# Side-chain swaps in a minibinder against ATP synthase subunit delta

Target, ATP synthase subunit delta from Clostridia (possibly one domain of it): MTETARTYAIVLYELGIPEEMVREAVKLLKENPELPEVLNSPVVPLKSKHAVIEKVFREPEFSALMVRFLKKACDAGCIGQTEEIAKARDAYARMAAGVMDAELHYVTMPGAAQITGMKQFLCRKYNKKDVNIRLVNQPDLVGGFVLKAGDTEYDYSLKGQLVRLGRAVVR

Starting design, a 75-residue minibinder: KKEFLEALKELLRSDPSVSSEAVSRYIIKLEIYFDEDDDEDLLSEDFAQDIYISLSGSARREFVSRLREFLEENQ

In the starting model, binder helix 2 lies against a helical surface of the target. It covers the hydrophobic side chains of target Y8, I10, V11, L15, L65 and F69, with salt bridges to target E14 and K72 on either side. The following binder loop is acidic and gathers around target R68. That loop and binder helices 3 and 4 also reach target F121, R124, K125 and the stretch from T152 to V170.

All structures and outcomes here come from computation, and none has been measured in an experiment. Each candidate is built on the reference, the best design up to that point, and compared with it. The starting design is the first reference.

## 1. R61K

R61K ranks about level with the reference and is not kept. Binder position 61, in helix 4, makes no lasting contact with the target as arginine or as lysine, and the swap preserves its positive charge. Elsewhere, binder Y33 and S44 lose their contacts with target V170 at no apparent cost.

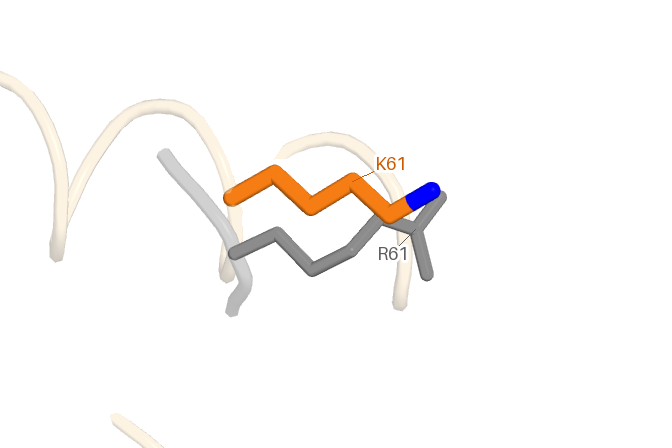
R61K, with no target residue near enough to draw; close-ups show the old side chain in gray, the new one in orange and target residues in blue. Only one of the repeated predictions is pictured each time, with dashes for its possible hydrogen bonds; only those that persist from model to model count as bonds in the text.

## 2. I32F

I32F is predicted to destabilize the complex severely and is rejected. In the reference, binder I32 on helix 2 nestles against target R68, F69 and K72 and forms a backbone hydrogen bond with R68. With phenylalanine, the binder cannot be placed reliably, so the new contacts are unknown. A likely explanation is that the space suits a compact, branched side chain and cannot take a rigid ring.

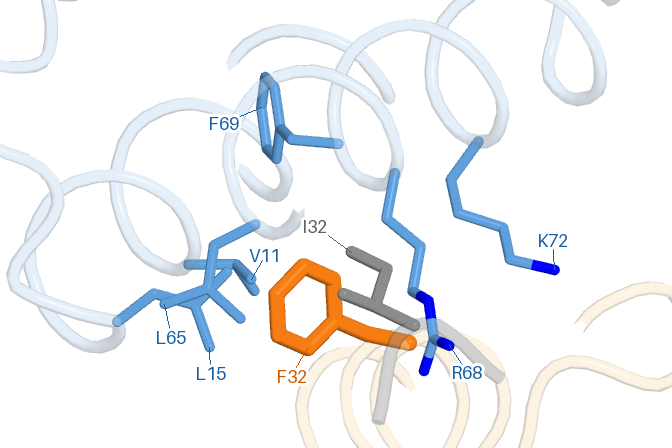
I32F with target V11, L15, L65, R68, F69 and K72.

## 3. Q75F

The ranking hardly moves with Q75F, so the reference stands. The binder's last residue rests on target L165 both before and after the swap. Binder I32 picks up target L15, while binder D41 loses its salt bridge to target R167 and binder L43 lets go of target L162 and A168. A phenyl ring suits a leucine partner in principle, but it brings no net benefit at this chain end.

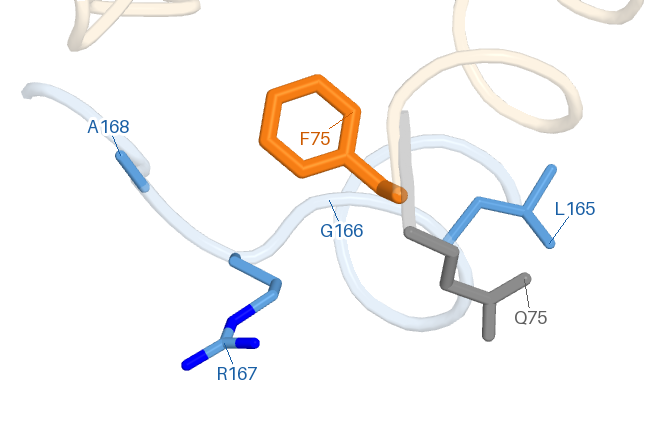
Q75F beside target L165, G166, R167 and A168.

## 4. K29F

K29F ranks worse and is dropped. Binder K29, on helix 2, lays its chain against target E14 and L15 and pairs its charged tip with E14. Phenylalanine touches the same residues but cannot form the salt bridge. The binder also shifts: its I32 gains target L15, its R25 leaves target V11, and its Y33 leaves target L65 and V170. The lost charge pair is a plausible cause, possibly compounded by looser packing nearby.

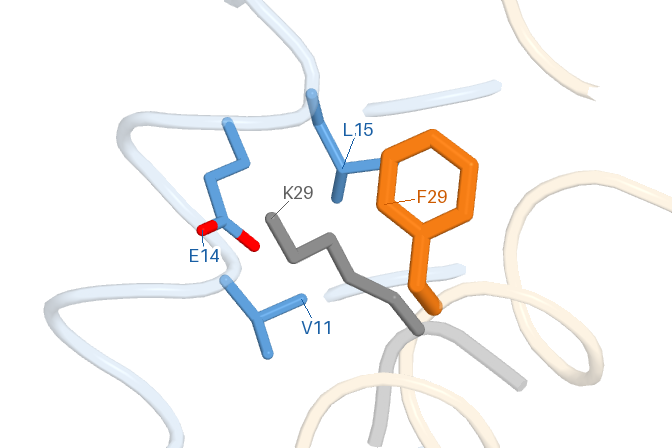
K29F with target V11, E14 and L15.

## 5. K29R and Q49I

Together, K29R and Q49I leave predicted stability essentially unchanged, and neither is adopted. Arginine at binder position 29 keeps the salt bridge to target E14 and leans on target V11 in place of L15. On helix 3, binder Q49 lies against target Y154 and D155 and hydrogen-bonds to the D155 backbone, whereas isoleucine finds no regular partner in the shifted pose. The result suggests that either basic residue can serve at 29 and that the Q49 contacts are dispensable, though the swaps could be offsetting each other.

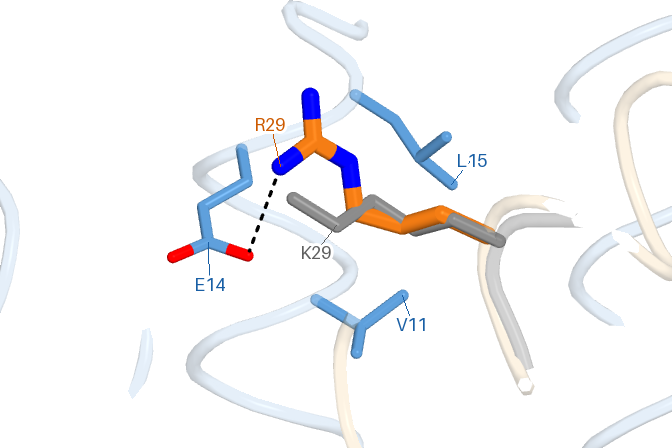
K29R with target V11, E14 and L15.

## 6. E40D

E40D ranks alongside the reference and is set aside. Binder position 40, in the loop after helix 2, keeps its backbone hydrogen bond with target R68. A bond through the main chain need not depend on side-chain length, which may be why the shorter acid is tolerated. Binder Y33 loses target V170 and binder L43 loses its backbone bond to target A168, with little effect.

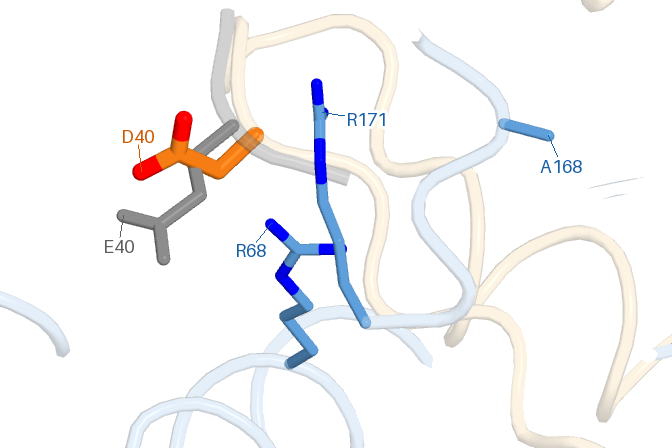
E40D near target R68, A168 and R171.

## 7. Y52F

Y52F makes no real difference to the ranking and is not carried forward. The swap removes a hydroxyl from binder helix 3, at a position where neither ring engages the target consistently. Nearby, binder Q49 stops packing against target Y154 and D155, another sign that this patch contributes little.

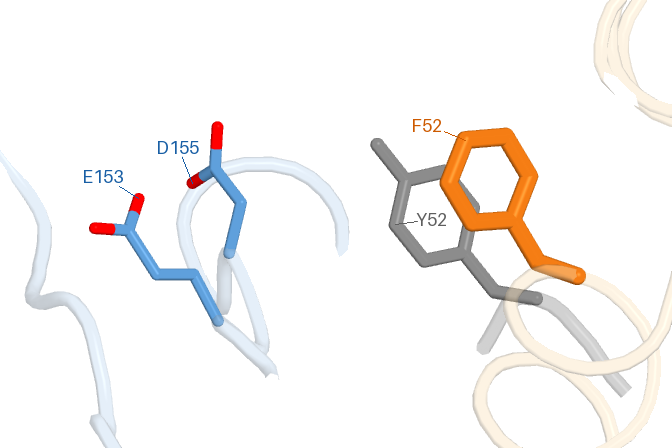
Y52F near target E153 and D155.

## 8. Q49D and S54E

The pair Q49D and S54E is predicted to be about neutral, and the reference is retained. Both swaps add negative charge to binder helix 3. Aspartate gives up the glutamine's contacts with target Y154 and D155. Binder S54 only grazes target K125, and glutamate forms no lasting salt bridge with that lysine. As the binder repositions, its K29 gains target V11 and its I32 gains target L15, while contacts with target A64, R167 and V170 lapse. With no steady partners, the new charges seem to have little to offer.

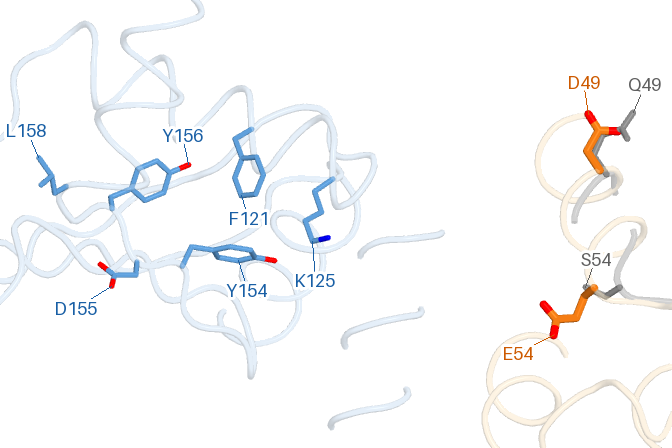
Q49D and S54E with target F121, K125, Y154, D155, Y156 and L158.

## 9. I28Y

I28Y is predicted to destabilize the complex, so the isoleucine stays. Binder I28, on helix 2, sits against target Y8 and V11. Tyrosine keeps those contacts and extends to target T7, while binder L43 and S44 lose contacts with target L162, A168 and V170. Similar losses are harmless in earlier candidates, so the contacts do not clearly account for the drop. A long ring with a polar tip may simply fit this hydrophobic surface less well, even though it touches more of it.

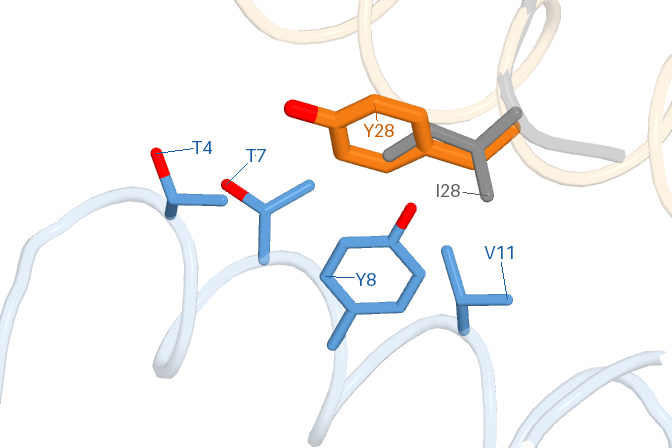
I28Y with target T4, T7, Y8 and V11.

## 10. K29N and Q49F

Combining K29N with Q49F gives a candidate that ranks worse and is discarded. Asparagine at binder position 29 still hydrogen-bonds to target E14, but the salt bridge and the packing against target E14 and L15 are gone. Phenylalanine at binder position 49 loses target Y154 and D155 and finds no replacement. The swaps are not tested separately, but position 29 is the likelier cause: both uncharged replacements there appear in worse candidates, while earlier candidates shed the Q49 contacts without penalty.

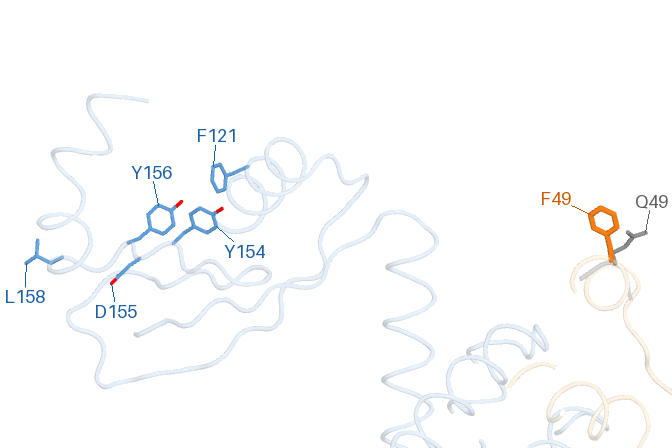
Q49F with target F121, Y154, D155, Y156 and L158.

## 11. D46N

D46N is predicted to stabilize the complex and becomes the new reference. Binder D46, on helix 3, touches target F121 and forms a salt bridge with target R124. Asparagine is similar in size but neutral, and it has no persistent contact with the target. The binder settles differently: its K29 moves from target L15 to V11, its I32 gains target L15, its Y33 loses target V170, and its D35 loses the salt bridge to target K71.

One reading is that releasing helix 3 lets helix 2 seat better. However, the same new contacts appear in candidate 8 without benefit, so they are at most a partial explanation. A salt bridge in a model is evidently not always worth preserving.

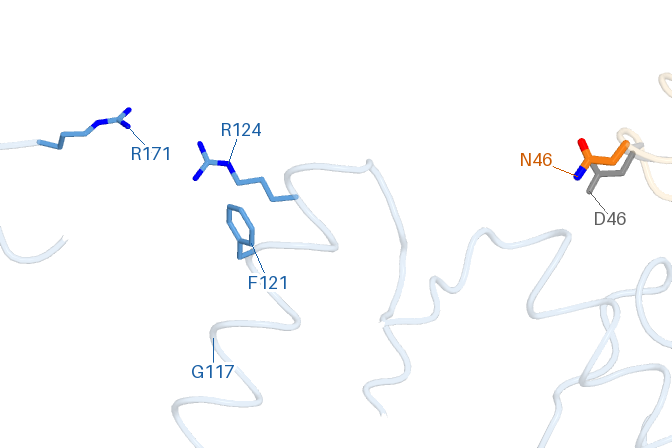
D46N with target G117, F121, R124 and R171.

## 12. R25Y

R25Y ranks far worse than the new reference and is rejected. Binder R25, on helix 2, does double duty: its long chain covers target I10 and V11, and its guanidinium group pairs with target E14. The tyrosine variant yields no trustworthy binding pose. Losing both the charge and the flexible reach of arginine probably removes an anchor of the interface.

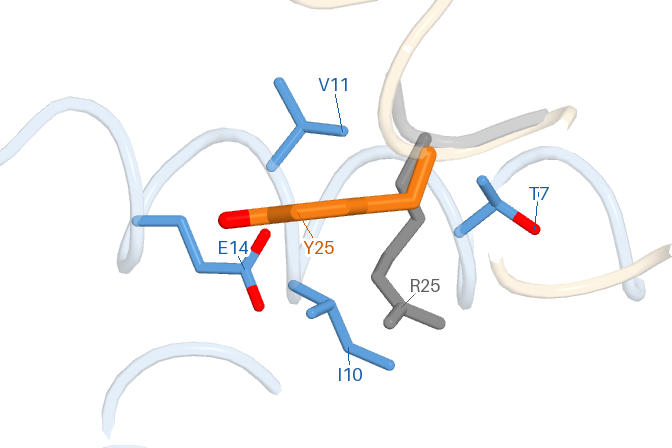
R25Y, with the variant laid onto the earlier design's pose, beside target T7, I10, V11 and E14.

## 13. E69K

With E69K, predicted stability stays about the same, and the swap is not retained. It reverses a charge on binder helix 4, but neither glutamate nor lysine is in regular contact with the target. The position seems too far from the interface for its charge to matter.

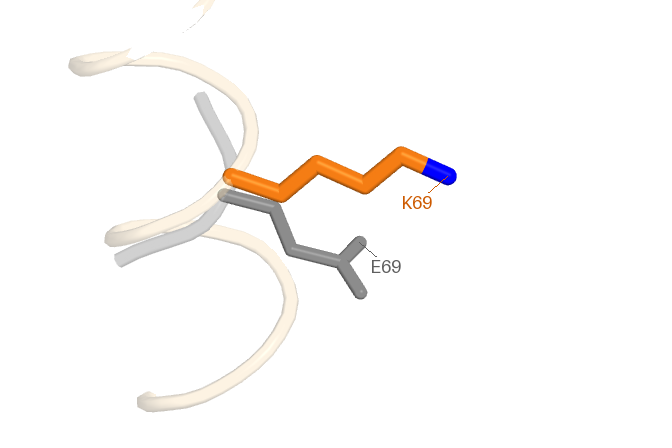
E69K, with no target residue close enough to be shown.

## 14. F34Y and L42I

F34Y and L42I together rank better, and both join D46N in the reference. Both lie in the binder loop after helix 2. Position 34 gains a hydroxyl and still only brushes target R68. Position 42 remains against target L65 and R68, now with a side chain that branches closer to the backbone. The unchanged contacts do not explain the gain. Isoleucine might steady the loop, or tyrosine might suit a partly exposed position, but neither swap can be credited alone.

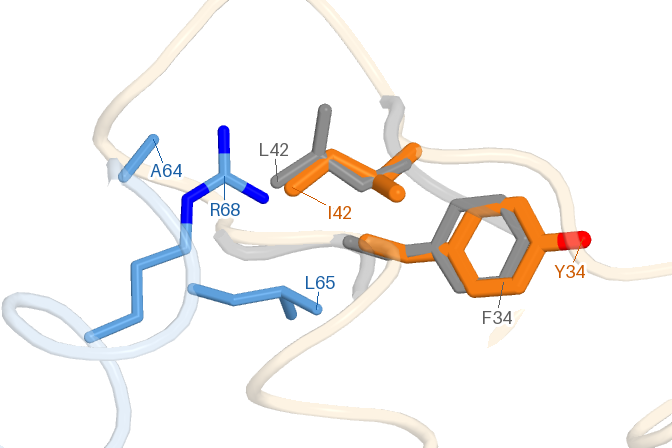
L42I and F34Y with target A64, L65 and R68.

## 15. R25W

R25W is predicted to destabilize the complex sharply, and arginine is kept. Tryptophan at binder position 25 still touches target I10, but it loses target V11 and the salt bridge to target E14. Together with R25Y, this suggests that aromatic bulk cannot stand in for a flexible, positively charged side chain here.

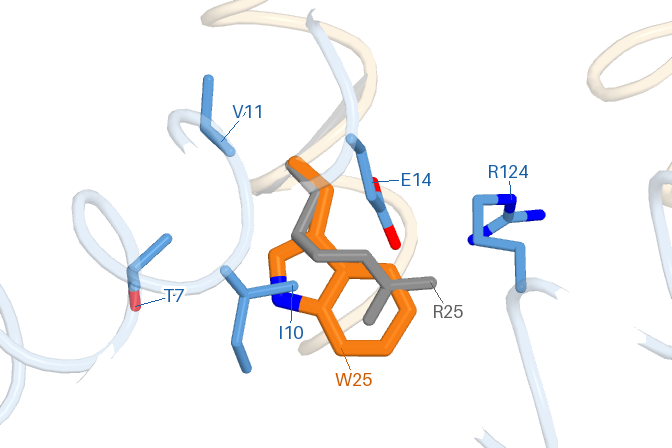
R25W, with the old binder laid onto the new pose, beside target T7, I10, V11, E14 and R124.

## 16. Q49N

Q49N neither raises nor lowers the ranking appreciably and is left out. In the current reference, binder Q49 has already lost its hold on the target, and the shorter asparagine does not restore it. The pose moves, but helix 3 appears to have little riding on this side chain.

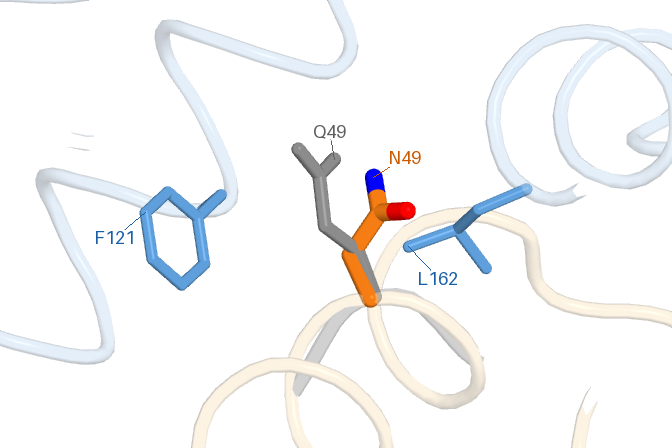
Q49N, with the old binder laid onto the new pose, near target F121 and L162.

## 17. D38E

D38E comes out roughly even with the reference, which stays in place. Binder D38, in the acidic loop, lies against target R68 and forms a salt bridge with it. The longer glutamate still touches R68 but pairs with target K71 instead, and it approaches the like-charged target E54. Trading one basic partner for another, with some possible repulsion, seems to yield no net gain.

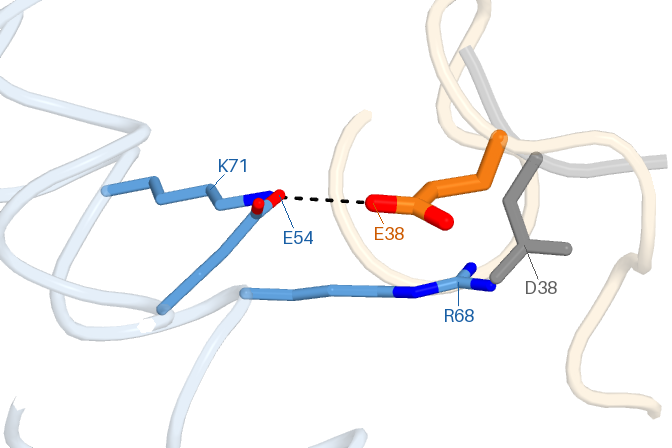
D38E with target E54, R68 and K71.

## The final design

The best design overall is candidate 14: KKEFLEALKELLRSDPSVSSEAVSRYIIKLEIYYDEDDDEDILSENFAQDIYISLSGSARREFVSRLREFLEENQ

It carries F34Y, L42I and D46N and ranks far better than the starting design. Its interface is predicted with confidence and is more compact, formed by binder helix 2 and the following loop. The starting contacts from binder helices 3 and 4 are absent.

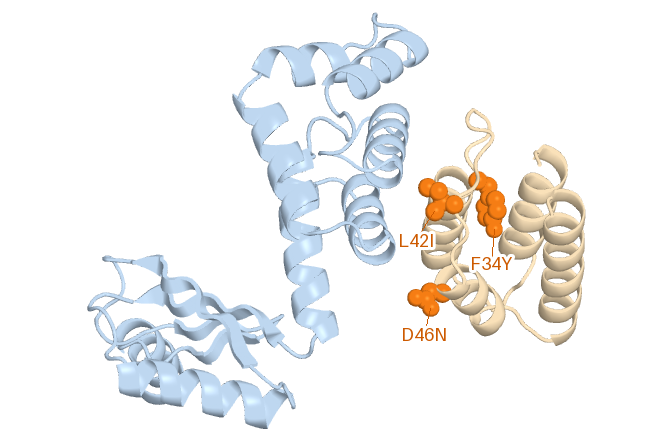
The whole final complex, with the target in pale blue, the binder in pale orange and side chains that differ from the start as orange spheres.

## What this target wants from a binder

The predictions favor a helix that covers the target's hydrophobic surface with compact side chains. Isoleucine suits binder position 28, against target Y8 and V11, and position 32, against target L15, R68, F69 and K72. Binder Y33 and I42 extend that packing over target L65.

Around this core, the models favor matching charges. Target E14 is best met by arginine at binder position 25 and lysine, or probably arginine, at 29. In the final model, binder E31 pairs with target K72, and binder D35 and D38 pair with target R68, which also makes backbone hydrogen bonds with binder positions 32, 33 and 40. Positions 31, 33 and 35 are never varied, so their preferences are inferred from contacts alone.

The predictions argue against aromatic rings at binder positions 25, 28, 29 and 32, and against giving up the positive charges facing target E14. They prefer neutral asparagine to aspartate at binder position 46, and show little to gain from the swaps tried elsewhere on helices 3 and 4.